The target is the potassium binding protein Kbp.

Target sequence: MGLFDFVGNAGKKLFGGGRIDENAVADHLLSLGLNVRALSVIAHQDKKMVSLVGKVDSLEDKEKLIVAAGNISGVEQVDDRLRLAVEEEANTTAPAKPASVDQADQTEEPPAEEAPDSEFYTVQSGDTLGAIAKRFYSDAGKYPIIFEANRPMLEDPNEIYPGQVLRIPVQD

Starting binder: QEKRSLKEIIEYLYEEIQKEFSKGDVDSRKIKKRMNKIKDQIDDEEDKDLFLEFYYEILIEILDYLERKKKKKKQ

A model of the two together, with the target as the first chain:
Amino acid sequence: MGLFDFVGNAGKKLFGGGRIDENAVADHLLSLGLNVRALSVIAHQDKKMVSLVGKVDSLEDKEKLIVAAGNISGVEQVDDRLRLAVEEEANTTAPAKPASVDQADQTEEPPAEEAPDSEFYTVQSGDTLGAIAKRFYSDAGKYPIIFEANRPMLEDPNEIYPGQVLRIPVQD
Amino acid sequence: QEKRSLKEIIEYLYEEIQKEFSKGDVDSRKIKKRMNKIKDQIDDEEDKDLFLEFYYEILIEILDYLERKKKKKKQ
């Protein structure tokens, strides 16, 4: 479970007034064309928060949904309850291996702390993708990596705004 | 003054929803409306968190049910 903070007075305007329209949020997120198998959204009006419940195909799709939801005007927090459907499929092909499994030494693999492939960065006044790329990668010319990591929500690399949250992929 | 415990509410809802699954008569929008109404009436944060964990699990079951229903139509 992850809880993410966003700037609520910036971003895409999907609903009027101060109340979150959870159906409008869900419809918007589904319209993005991401690889999501199922999605439901629960609004928590007192916290200006949305909980995302459902199944996604990849960590990238999960992170994009979180960012897309959090960049909606009126949303200040995103509560991630999404599950990875690909892990579910991989497990169905694993044969039971009875002879080698010894319960006397169950080394607990650390819970899969799904280290995000990305960091989340809140755009500051005066930022450009080039400047952000120089900050994170020491190379302004790598801004297309950030642009692609935020598509399709980000349609133009020159149209970012203060308070917008971007995915910044970790580079080796 | 009404002293319906959260546990009693959850048990009642669970039983009613399982009957809907058994009948094949699941209406996800109607279930969500009911769950949201109850969620908004819970003042205690710990109680609300417990109810939300139940709610999340029910949503997953509904989504799985609807996905299985699509597969049956393709046959």
């Amino acid at each position: 479970m992850g809880l993410f903070d966003f700037v609520g007075n910036a971003g895409k305007k999907l609903f009027g007034g101060g109340r979150i329209d959870e159906n409008a949020v869900a419809d918007h997120l589904l319209s993005l064309g991401l690889n999501v198998r199922a999605l439901s959204v629960i609004a928590h009006q007192d916290k200006k928060m949305v909980s995302l419940v459902g199944k996604v195909d990849s960590l990238e799709d999960k992170e994009k949904l979180i960012v897309a939801a959090g960049n909606i005007s009126g949303v200040e927090q995103v509560d991630d309850r999404l599950r990875l459907a690909v892990e579910e499929e991989a497990n169905t092909t694993a044969p039971a291996k009875p002879a080698s499994v010894d319960q006397a030494d169950q080394t607990e693999e650390p819970p899969a702390e799904e280290a995000p492939d990305s960091e989340f960065y809140t755009v500051q006044s005066g930022d450009t993708l080039g400047a952000i790329a120089k900050r994170f990668y020491s190379d302004a010319g790598k801004y297309p990596i950030i642009f692609e990591a935020n598509r399709p929500m980000l349609e133009d690399p020159n149209e970012i705004y203060p308070g917008q949250v971007l995915r910044i992929p970790v580079q080796d | 003054q009404e002293k319906r415990s959260l546990k009693e509410i959850i048990e009642y809802l669970y039983e009613e929803i399982q009957k809907e699954f058994s009948k094949g008569d699941v209406d996800s929008r109607k279930i969500k409306k009911r769950m949201n109404k109850i969620k908004d009436q819970i003042d205690d944060e710990e109680d609300k968190d417990l109810f939300l964990e139940f709610y999340y699990e029910i949503l997953i079951e509904i989504l799985d049910y609807l996905e299985r229903k699509k597969k049956k139509k393709k046959q």

Every structure and outcome described here comes from computation, and no affinity has been measured.

The first variant combines E45Y, L52T, L59F and L63M, and is predicted to diminish binding sharply. In the starting binder's third helix, L52 rests on target H44, L59 on target S40, I42 and V53, and L63 on target A38, while E45 sits near the like-charged target D46. The variant has no reliable docked position. Reshaping several packing residues may spoil the fit against the target's strands, but no single replacement can be blamed.

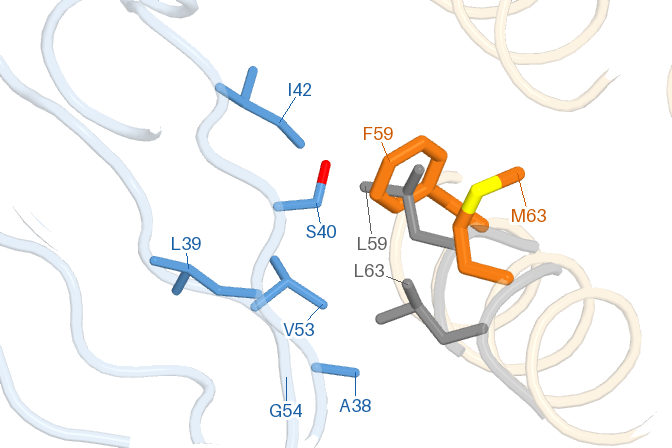
L59F and L63M are overlaid on the earlier pose near target A38, I42 and V53, with old side chains gray, new ones orange and target residues blue. Here and below, any dashes link polar atoms that lie close in one sampled model; only those that persist from model to model count as bonds in the text.

With K32H, L52I, Y55F and D64N, predicted binding is reduced. Binder K32, in the second helix, forms a salt bridge with target E22 and a hydrogen bond to the backbone of target V41; histidine keeps only a hydrogen bond to E22. Likewise, the binder's D64 salt bridge with target K55 becomes a hydrogen bond. Binder I52 and F55 preserve the packing, so the weakened polar links are the likelier cause.

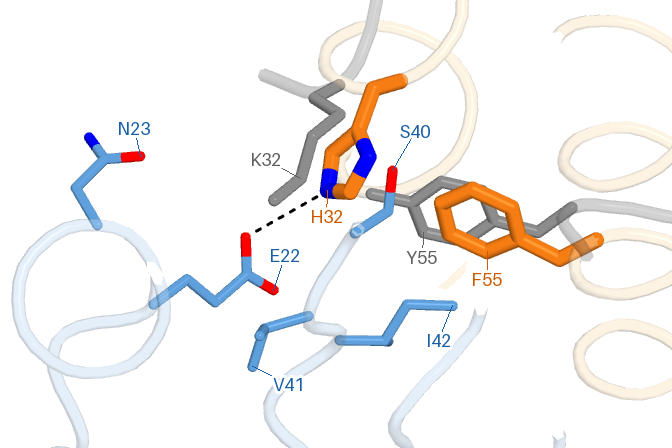
K32H and Y55F are shown with target E22, V41 and I42.

The pair K32E and L66K scores far below the incumbent, which is still the starting design. Binder position 66 has no lasting contact either way. Glutamate at 32 bonds to target S40 but gives up E22 and the V41 backbone. Bringing a negative charge near target E22 plausibly accounts for the drop, although L66K could affect the binder's own fold.

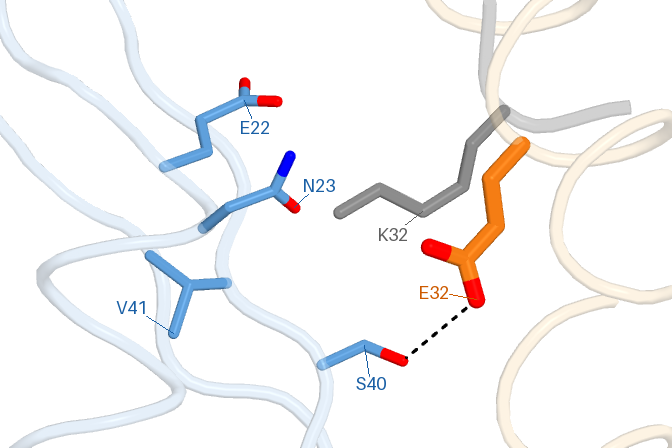
K32E is shown with target E22, S40 and V41.

A variant carrying E45R, L52Q, L59Y and L63F is much less likely to bind, by the model. No dependable pose emerges, even though arginine at 45 could complement target D46. The leucines that lay against target H44, V53 and A38 are again all replaced. Both variants with an aromatic ring at binder position 59 fare poorly, which hints at limited room without proving it.

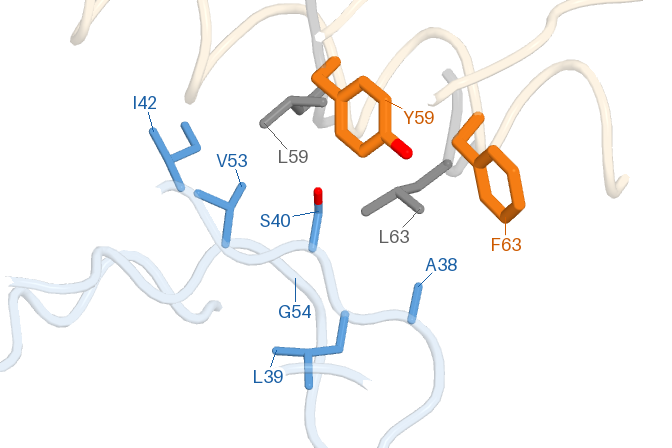
L59Y and L63F are overlaid on the earlier pose near target A38, I42 and V53.

Together, L59I and K73L are predicted to boost binding, and this variant becomes the incumbent. Binder I59 keeps target V53 but leaves S40 and I42, and binder K39 also stops packing against target I42. Position 73 makes no persistent contact before or after. A branched isoleucine may sit more comfortably on V53, but the contacts do not explain the gain, and either replacement could be responsible.

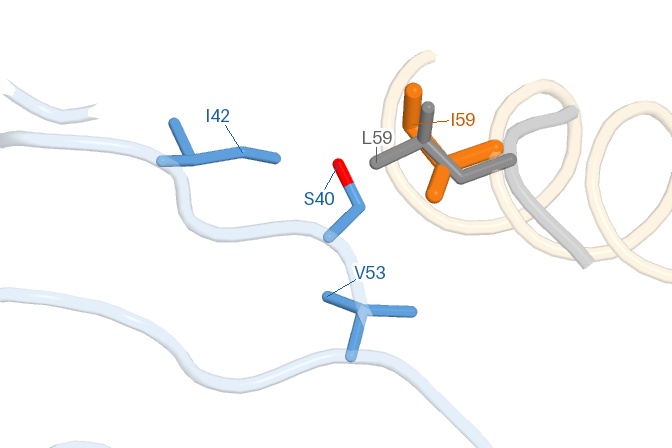
L59I is shown with target S40, I42 and V53.

K32Q alone scores above the incumbent and is carried forward. Glutamine trades the salt bridge with target E22 for a hydrogen bond and keeps the bond to the target's V41 backbone. A bond to target S40 disappears, as does binder Y56's packing on target S51. Positive charge is therefore dispensable at 32. The amide may satisfy both partners with less cost for shedding water, though the contacts alone show no obvious advantage.

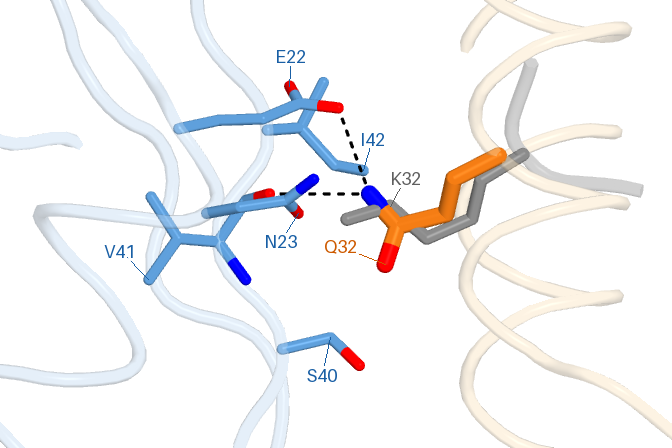
K32Q is shown with target E22, S40 and V41.

Predicted binding is greatly reduced by Q32E, L52V, Y55F and Y56W, and the model cannot place this variant with confidence. In the incumbent, binder Y56 lies against target I42 and R81 and hydrogen-bonds to target S51. Tryptophan is larger and lacks that hydroxyl, valine shortens the reach toward target H44, and glutamate again brings an acid near target E22. Any of these could contribute.

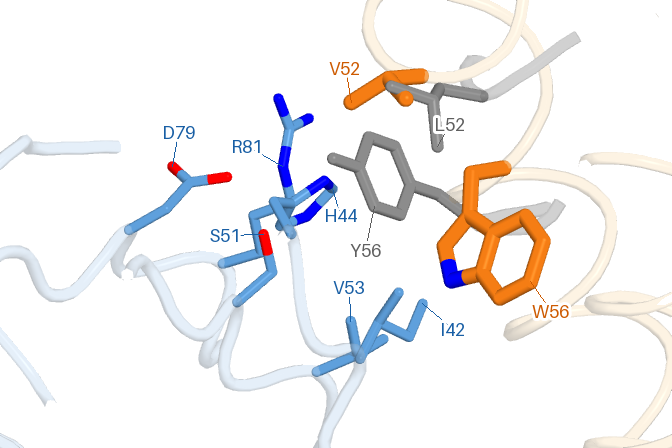
Y56W and L52V are overlaid on the earlier pose near target I42, H44, S51 and R81.

The combination K39G, D40E, L52Y and I60N is more likely to bind, by the model, and takes over as incumbent. Glycine at 39 loses a hydrogen bond to the backbone of target A43, but the longer acid at 40 reaches target R19 for a new salt bridge. Binder Y52 covers target I42 as well as H44. Binder N60 leaves target V53 to pack against and hydrogen-bond with target R83. Binder Y56 also gains a bond to H44 and regains its packing on S51. Broader aromatic coverage and new arginine partners may both help, but their shares cannot be separated.

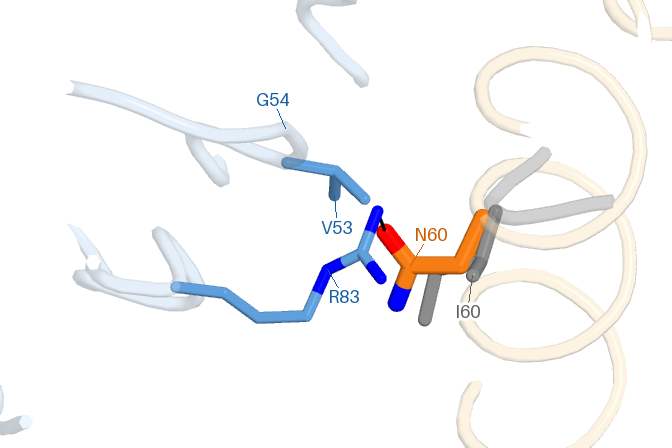
I60N is shown with target V53, G54 and R83.

L50A leaves predicted binding essentially unchanged, so the incumbent stays. Although this position belongs to the binder's third helix, neither leucine nor alanine holds a contact with the target.

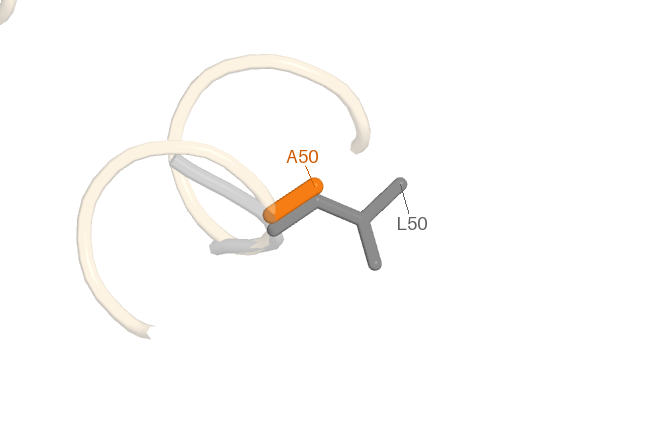
L50A is shown, with no target residue near enough to draw.

G39M with Y56R scores below the incumbent. Methionine at 39 finds no lasting partner. Binder Y56 hydrogen-bonds to target H44, S51 and D79, whereas arginine keeps some packing, loses those bonds and brings positive charge close to target R81. Salt bridges from binder E53 to target R81 and from binder D64 to target K55 also vanish. Losing the tyrosine is the more plausible explanation.

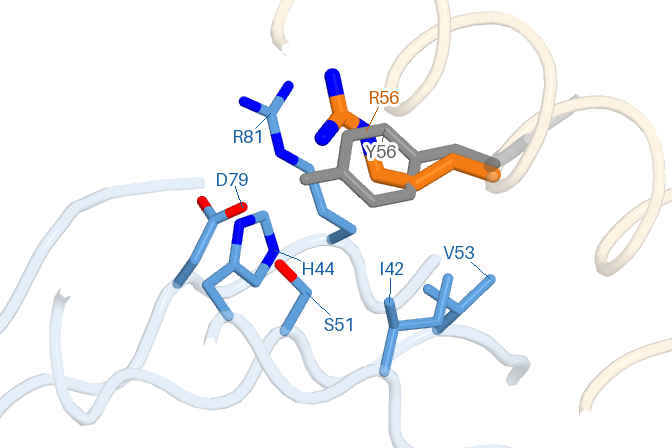
Y56R is shown with target H44, S51, D79 and R81.

The set Q32L, K48R, I59L and E67D is predicted to diminish binding severely. Binder R48 preserves the salt bridge with target D46, and L59 touches target S40 and V53. Leucine at 32, however, cannot make glutamine's hydrogen bonds, and nearby binder R29 and N36 lose their links to target N23, D27 and E22. The shorter acid at 67 loses both packing on target R37 and a salt bridge with target K55. The drop probably reflects these losses at separate parts of the interface.

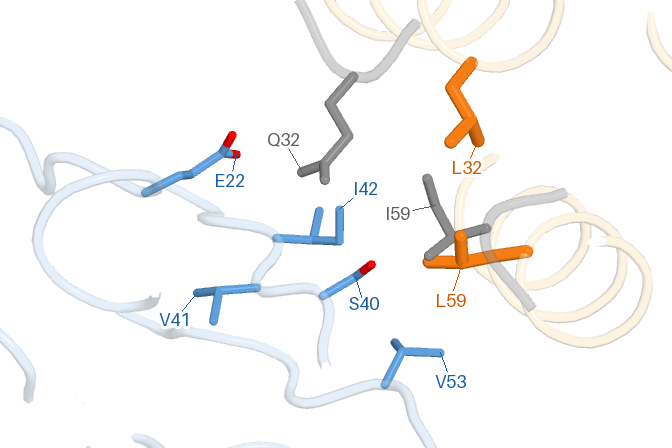
I59L and Q32L are shown with target E22, S40, V41 and V53.

After L63R and E67A, predicted binding is steeply reduced, with no trustworthy pose. Binder L63 normally packs against target A38 and L39, and binder E67 pairs with target K55 beside R37. Putting a positive charge on that nonpolar patch while removing a neighboring acid probably suits this basic stretch of the target poorly.

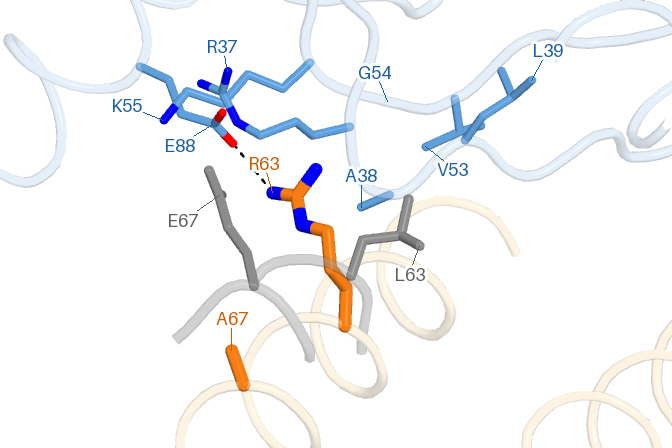
L63R and E67A are overlaid near target R37, A38, L39 and K55.

I38S scores about level with the incumbent and is not adopted. Neither side chain at this position in the binder's second helix engages the target steadily, consistent with the lack of effect.

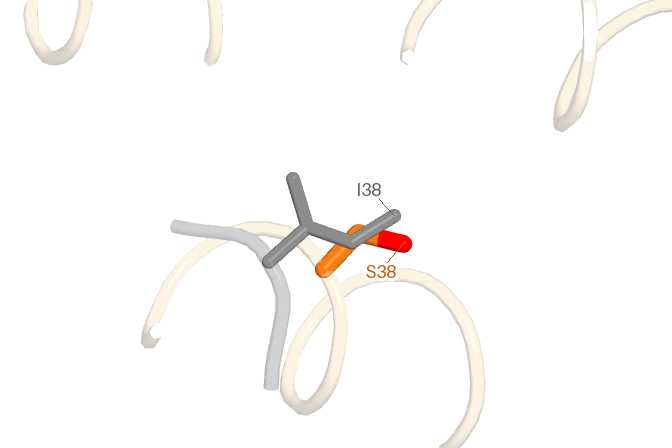
I38S is shown, with no target residue within drawing range.

By the model, R29L, N60L, L63N and E67D make the binder far less likely to bind. Leucine at 29 loses the salt bridge with target D27 and only grazes N23. Leucine at 60 packs against target V53 and R83 but cannot hydrogen-bond, and binder D64 loses its salt bridge with R83. Binder N63 bonds to the backbone of target A38 but leaves target L39, while binder D67 scarcely reaches target K55. The new contacts apparently cannot make up for the lost polar pairings and packing.

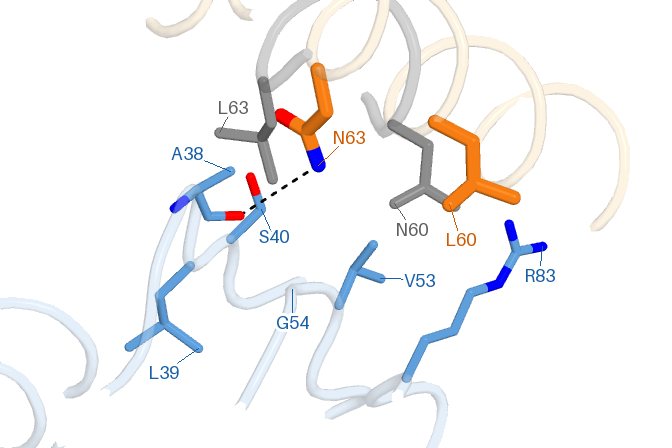
L63N and N60L are shown with target A38, L39, V53 and R83.

S28T makes no appreciable difference to predicted binding and is not kept. Serine has no stable contact, and threonine merely brushes target S40, seemingly too lightly to matter.

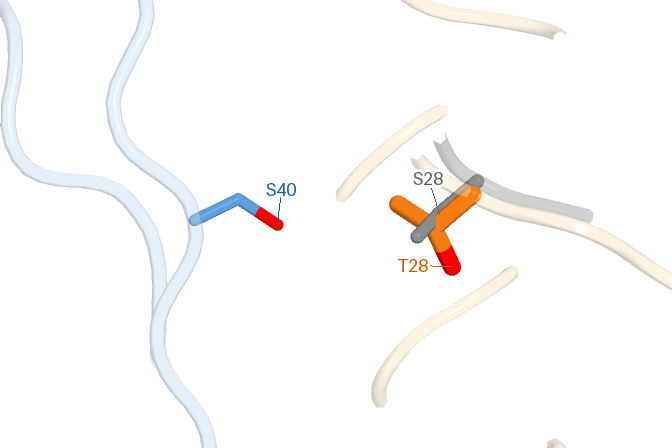
S28T is shown with target S40.

The best design overall carries K32Q, K39G, D40E, L52Y, L59I, I60N and K73L. It scores far above the starting binder, and its modelled interface is confident.

Final binder: QEKRSLKEIIEYLYEEIQKEFSKGDVDSRKIQKRMNKIGEQIDDEEDKDLFYEFYYEIINEILDYLERKKKKLKQ

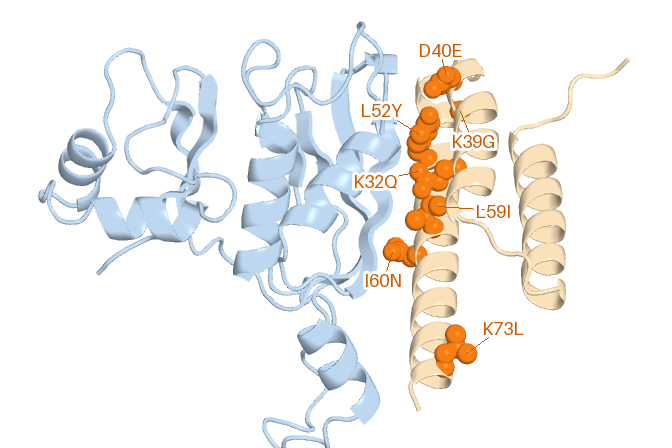
The final complex shows the target in pale blue and the binder in pale orange, with side chains that differ from the start as orange spheres.

The predictions favor a binder that covers the target's strands with aromatic and aliphatic side chains. Tyrosines at binder positions 52, 55 and 56 gather around target I42, with Y56 also bonding to target H44, S51 and D79. Binder I59 and L63 supply moderately sized nonpolar surfaces for target V53, A38 and L39.

Around that core, the model favors matched polar partners. Binder amides at 32 and 36 meet target E22, with Q32 also reaching the V41 backbone, and N60 meets target R83. Binder R29 and K48 pair with target D27 and D46. Binder acids at 40, 53, 64 and 67 face target R19, R81, R83 and K55.

The predictions argue against an acid or leucine at binder position 32, arginine at 56 or 63, aromatic rings at 59, and shortening E67, although each was tried only alongside other replacements. Single replacements at 28, 38 and 50 matter little. The one isolated gain in predicted binding is glutamine at 32.